# A nanobody against endoribonuclease YbeY

Target, YbeY from the Patescibacteria group: MISIEVMNLTKQKIAEKDVMLTIKKIIKKLRQKKGFSFLKTVDLSIAFIGEGEMKKINKKYRKINKPTDELSFLLSKTKTKLSGEILLCPTIINQKNYSLLTTHYSLKLNYLLAHAFLHLCGFDHKTNKQYKVMEKIAKKLY

Starting nanobody: QVQLQESGGGLVQPGGSLRLSCAASGTILYINNMGWYRQAPGKERELVASILHEFVALYAESVEGRFTISRDNVKNTLYLQMNSLKPEDTAMYYCRDYHDKSWGQGTQVTVSS

The site spans a sheet and neighboring helices and loops, where the target's hydrophobic M7, L9 and F73 lie among acidic E5, D43 and E85. The nanobody starts with contacts from CDR2, CDR3 and its framework. Numbering is sequential along each chain.

All structures and outcomes here are computed, not measured in a laboratory. Each variant makes swaps in the binder and is compared with the parent, the best design so far.

## CDR2 and the target's sheet

What does E to S at position 54, in CDR2, do?

Prediction: It is expected to enhance affinity greatly. E54 has no lasting contact, whereas S54 hydrogen-bonds to target E85 through backbone and side chain. A small hydroxyl probably suits this acidic neighbor better than another negative charge. Elsewhere, binder N33 gains hydrogen bonds to target E5 and S45, and binder E46 a salt bridge to target K11, while binder R96 and K101 lose their bridges to E5. This variant becomes the parent.

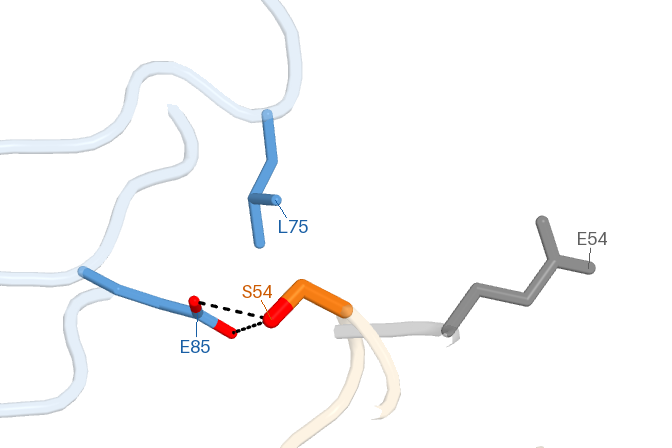
E to S at position 54, with the old side chain gray, the new one orange, and target L75 and E85 blue. Throughout, dashed lines are the polar contacts of just the one model drawn; the text follows the consensus of the predictions, so the two can differ.

What follows from S to Y at position 54 with L to F at position 58?

Prediction: The pair is predicted to destabilize the complex severely. In the parent, S54 bonds to target E85, and L58 rests against target L9, I49 and L87. The rings may be too bulky, but the variant has no reliable binding pose to inspect.

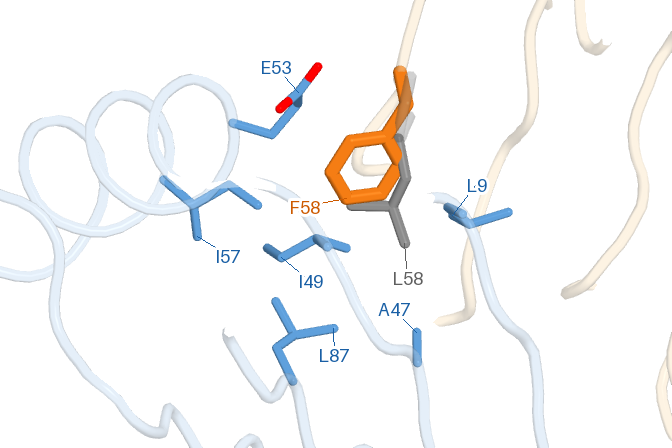
L to F at position 58, near target L9, I49, I57 and L87.

How about A to L at position 57, in CDR2, with Y to F at position 98, in CDR3?

Prediction: This variant is expected to be a weaker binder. A57 grazes target E53, while L57 finds no steady partner. F98 keeps the tyrosine's packing against target M7 but not E5. The links from binder N33 to target S45 and binder E46 to target K11 also disappear. This comparison alone cannot separate the swaps.

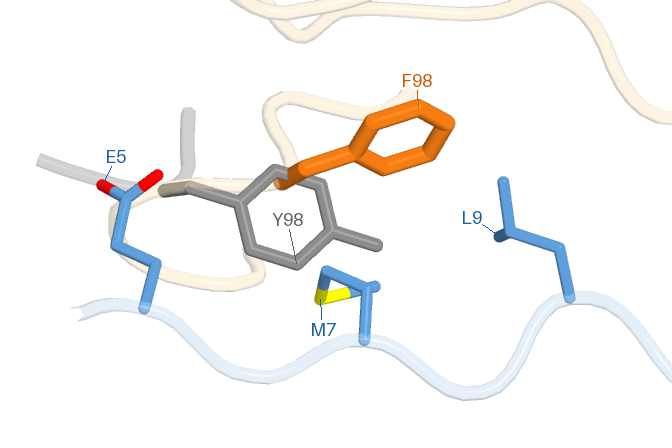
Y to F at position 98, near target E5, M7 and L9.

What happens with L to D at position 52 and Y to W at position 59, both in CDR2?

Prediction: The combination is computed to be highly unfavorable. The parent's L52 lies against target M7 and E85, and its Y59 meets target E53 through packing and a backbone hydrogen bond. The variant's placement is uncertain, but aspartate would plausibly sacrifice hydrophobic contact and repel E85.

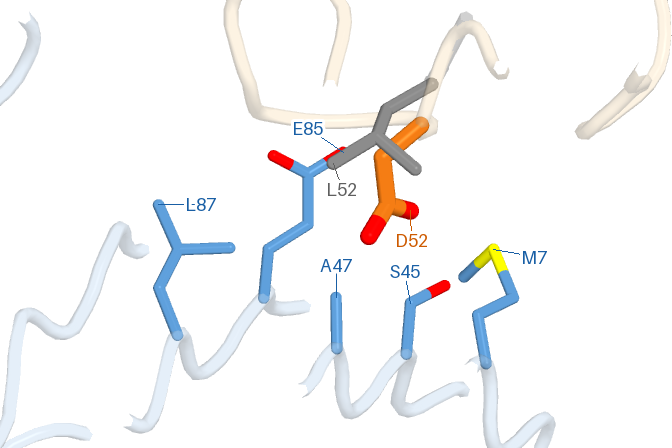
L to D at position 52, overlaid on the parent's pose near target M7, E85 and L87.

What comes of S to Y at position 50, S to K at position 54 and A to V at position 57?

Prediction: These CDR2 swaps are expected to reduce affinity sharply. S50 only brushes target M7 and L9, as A57 does target E53. Lysine might seem a match for target E85, but it replaces the serine already bonded there. All three side chains grow, so crowding is possible, though no trustworthy pose emerges.

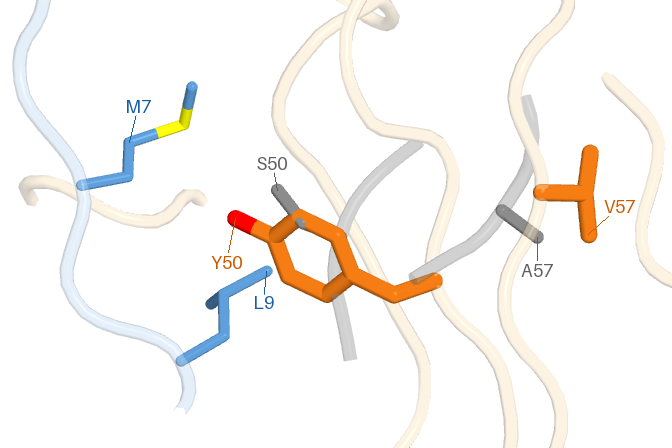
S to Y at position 50 and A to V at position 57, with target M7 and L9.

How does S to Y at position 54 fare alongside L to E at position 58?

Prediction: A much weaker binder is expected, with no dependable placement. Besides removing the serine that bonds to target E85, the variant puts a charge where leucine meets target L9, I49 and L87. Burying a carboxylate among such residues is generally costly.

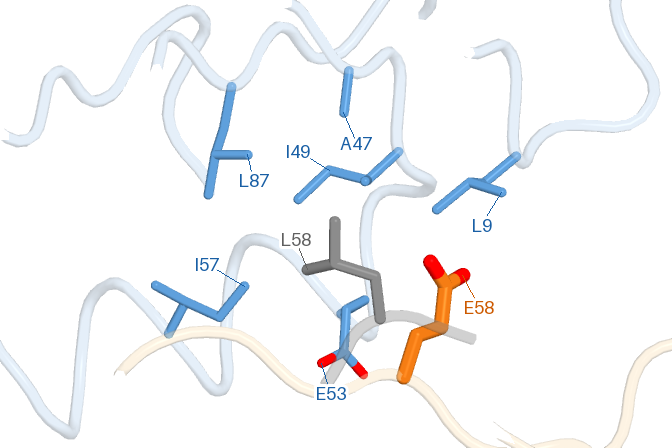
L to E at position 58, near target L9, I49, E53 and L87.

What does S to D at position 54 do alone?

Prediction: It is predicted to destabilize the complex greatly, leaving the pose unresolved. Serine can donate a hydrogen bond to target E85, whereas a charged aspartate side chain cannot and probably repels it. That reading also fits the starting glutamate.

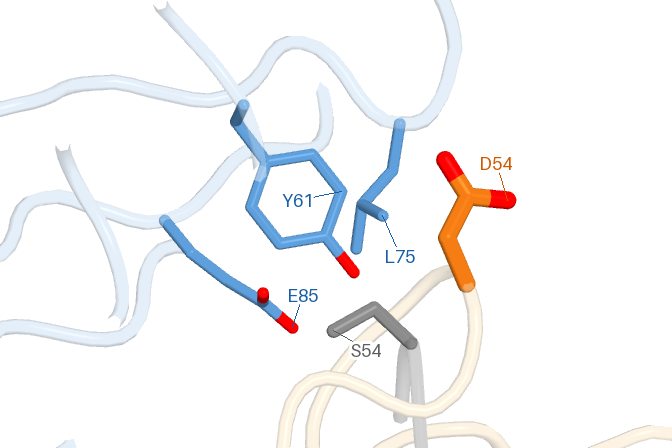
S to D at position 54, near target Y61, L75 and E85.

What about L to P at position 52 with S to T at position 54?

Prediction: The pair is computed to be very unfavorable, and its contacts cannot be assigned. Threonine retains a hydroxyl for target E85 but adds a methyl group. Proline removes the leucine covering target M7 and constrains the backbone. Either could disturb CDR2.

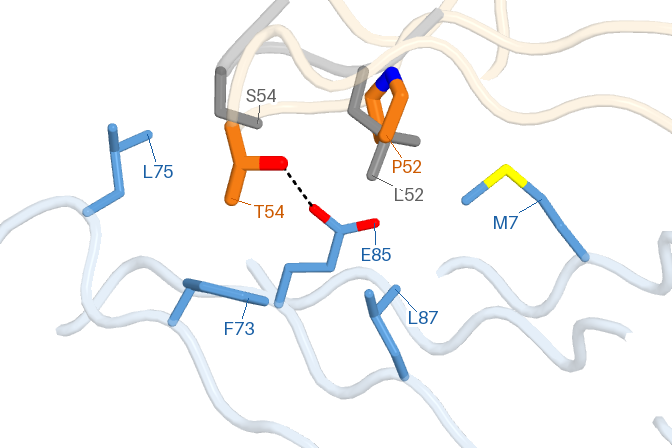
L to P at position 52 and S to T at position 54, near target M7, L75 and E85.

## Where CDR2 and CDR3 meet hydrophobic residues

What results from V to S at position 56, L to M at position 58 and H to L at position 99?

Prediction: Together they are expected to reduce affinity steeply. In the parent, V56 leans on target Y61, L58 sits against target L9, I49 and L87, and H99 in CDR3 hardly reaches target E5. Poorer CDR2 packing is plausible, but there is no convincing pose to confirm it.

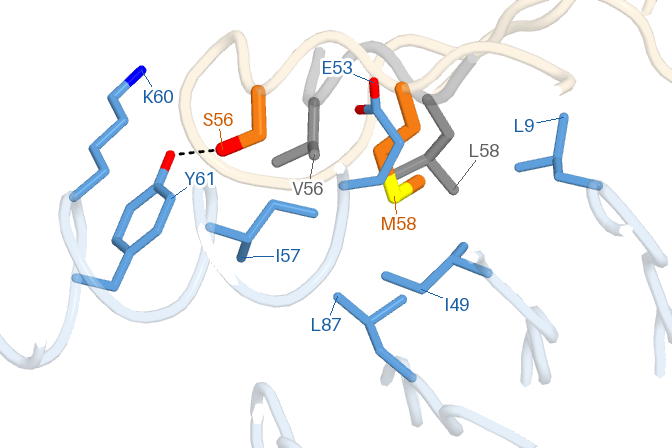
L to M at position 58 and V to S at position 56, near target L9, I49, Y61 and L87.

How do L to N at position 52, L to F at position 58 and Y to T at position 98 combine?

Prediction: They are predicted to destabilize the complex badly. L52 and Y98 both cover target M7, which smaller polar residues may do poorly, and phenylalanine changes the shape offered to target L9 and I49. With the binding geometry unsettled, no single swap can be blamed.

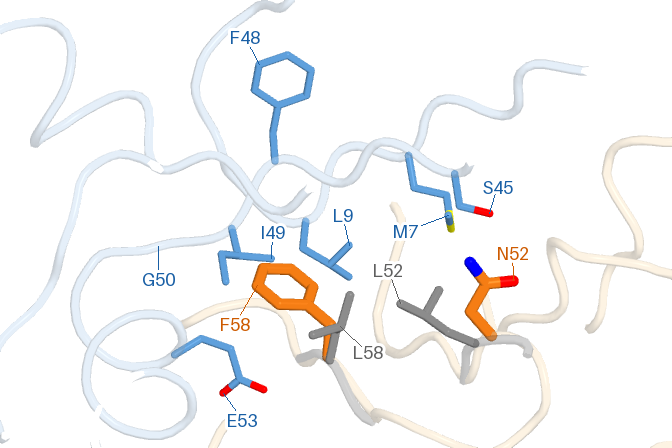
L to F at position 58 and L to N at position 52, overlaid on the parent's pose near target M7, L9 and I49.

What does Y to F at position 98 do by itself?

Prediction: It is computed to be favorable. Without its hydroxyl, the ring loses contact with target E5 but stays on target M7, which binder N33 now also touches. A nonpolar ring may suit the methionine better. The earlier setback with this swap therefore points to L57, at least in that pairing. F98 joins S54 in the parent.

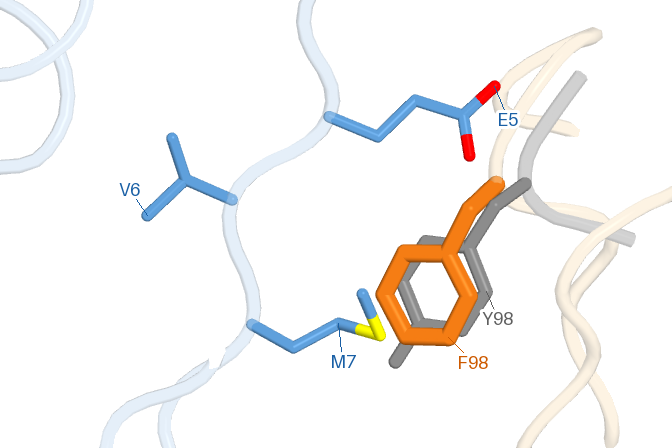
Y to F at position 98, near target E5, V6 and M7.

## Around the target's acidic residues

What is the effect of V to R at position 56 with K to D at position 101, in CDR3?

Prediction: The variant is expected to be a stronger binder. R56 keeps valine's contact with target Y61, reaches target F73 and forms a salt bridge with target E85. Binder S54 also settles against target L75. Position 101 has no steady contact before or after, so arginine's reach is a plausible explanation, although the swaps are not separated. Both carry forward.

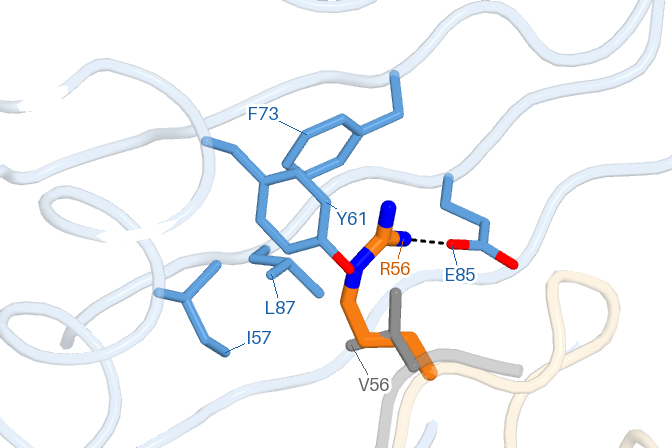
V to R at position 56, near target Y61, F73 and E85.

What about H to K at position 53, F to G at position 55 and H to S at position 99?

Prediction: The set is predicted to stabilize the complex. In CDR2, H53 hydrogen-bonds to target D43, touches target L75 and has a backbone hydrogen bond with target E85. K53 trades these for a salt bridge to D43, and binder R56 gains a hydrogen bond to target Y61. Position 55 still lacks a steady partner, and position 99 only skims target E5. Charge pairing may help, but its share is unknown. All three swaps enter the parent.

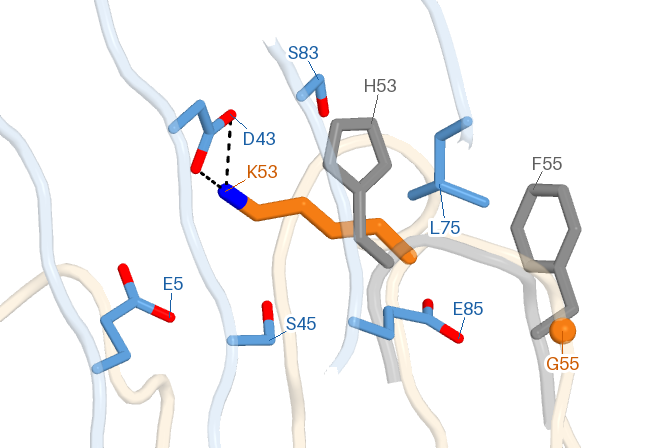
H to K at position 53 and F to G at position 55, near target D43, L75 and E85.

How does S to K at position 99 fare?

Prediction: Affinity is expected to stay about the same, and the parent is kept. Despite its complementary charge, lysine merely grazes target E5, as serine does. Binder R56 loses its hydrogen bond to target Y61 at little apparent cost.

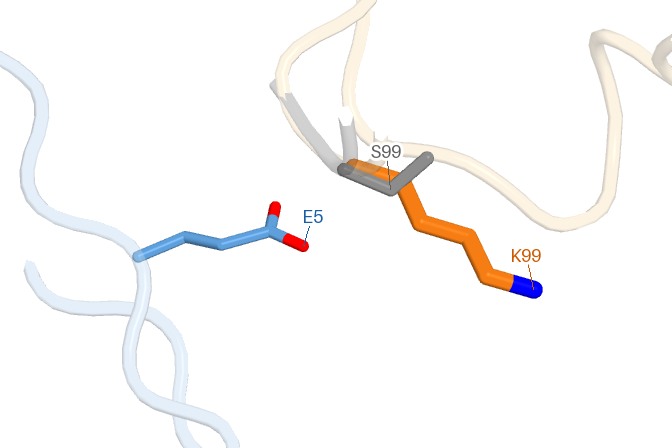
S to K at position 99, with target E5.

What follows from R to I at position 56 with S to R at position 99?

Prediction: The pair is computed to be roughly neutral, so the parent stays. I56 gives up the salt bridge to target E85 and the hydrogen bond to target Y61, yet still lies against Y61 and F73. R99 scarcely meets target E5, and binder K53 gains a backbone hydrogen bond with E85. Aromatic contact may matter more than charge at position 56, though compensation is possible.

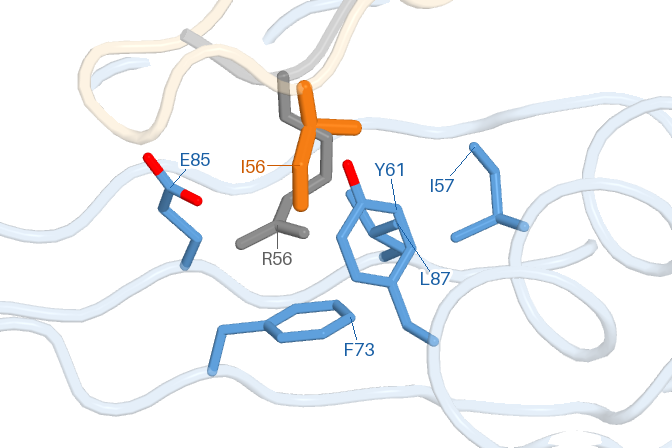
R to I at position 56, near target Y61, F73 and E85.

What does S to H at position 99 do?

Prediction: Stability is predicted to be essentially unchanged, and S99 is retained. Histidine, like serine, makes only glancing contact with target E5, suggesting a peripheral position.

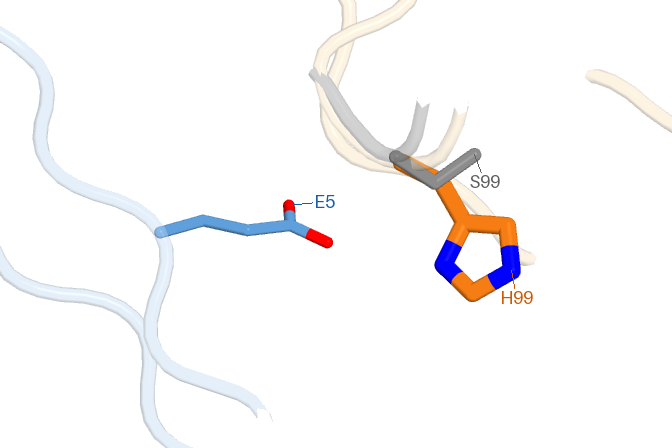
S to H at position 99, with target E5.

## The whole interface

The best design overall: QVQLQESGGGLVQPGGSLRLSCAASGTILYINNMGWYRQAPGKERELVASILKSGRALYAESVEGRFTISRDNVKNTLYLQMNSLKPEDTAMYYCRDFSDDSWGQGTQVTVSS

It carries K53, S54, G55, R56, F98, S99 and D101. Its interface is modelled with confidence, and it is expected to be a much stronger binder than the starting nanobody.

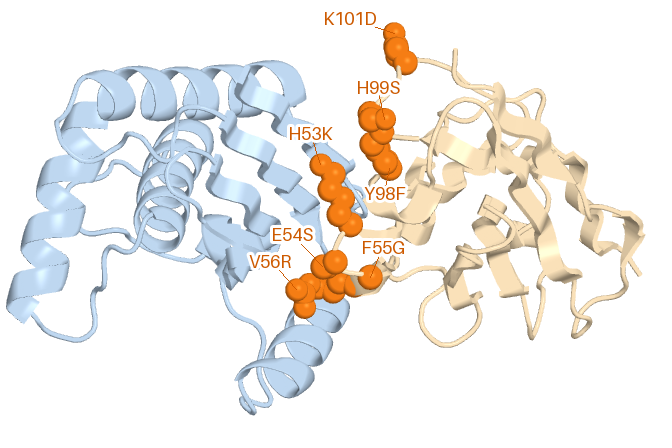
The final complex, with the target pale blue, the binder pale orange and side chains that differ from the start as orange spheres.

The predictions favor hydrophobic packing bordered by partners for the target's acids. The clearest preference is a small, neutral hydrogen-bond donor, binder S54, facing target E85. Binder L47, L52 and F98 cover target M7, with phenylalanine preferred to tyrosine at position 98, while binder L58 meets target L9, I49, I57 and L87. Position 56 accommodates arginine or isoleucine against target Y61 and F73, and binder K53 pairs with target D43. Binder N33, E46, Y59, E61 and E64 add polar contacts, while position 99 tolerates several polar or basic residues.

The predictions argue against an acid at position 54 and against leucine at position 57 alongside F98. Other replacements for S54, and any of those tried for L52 or L58, also look risky, although that evidence comes only from combined swaps.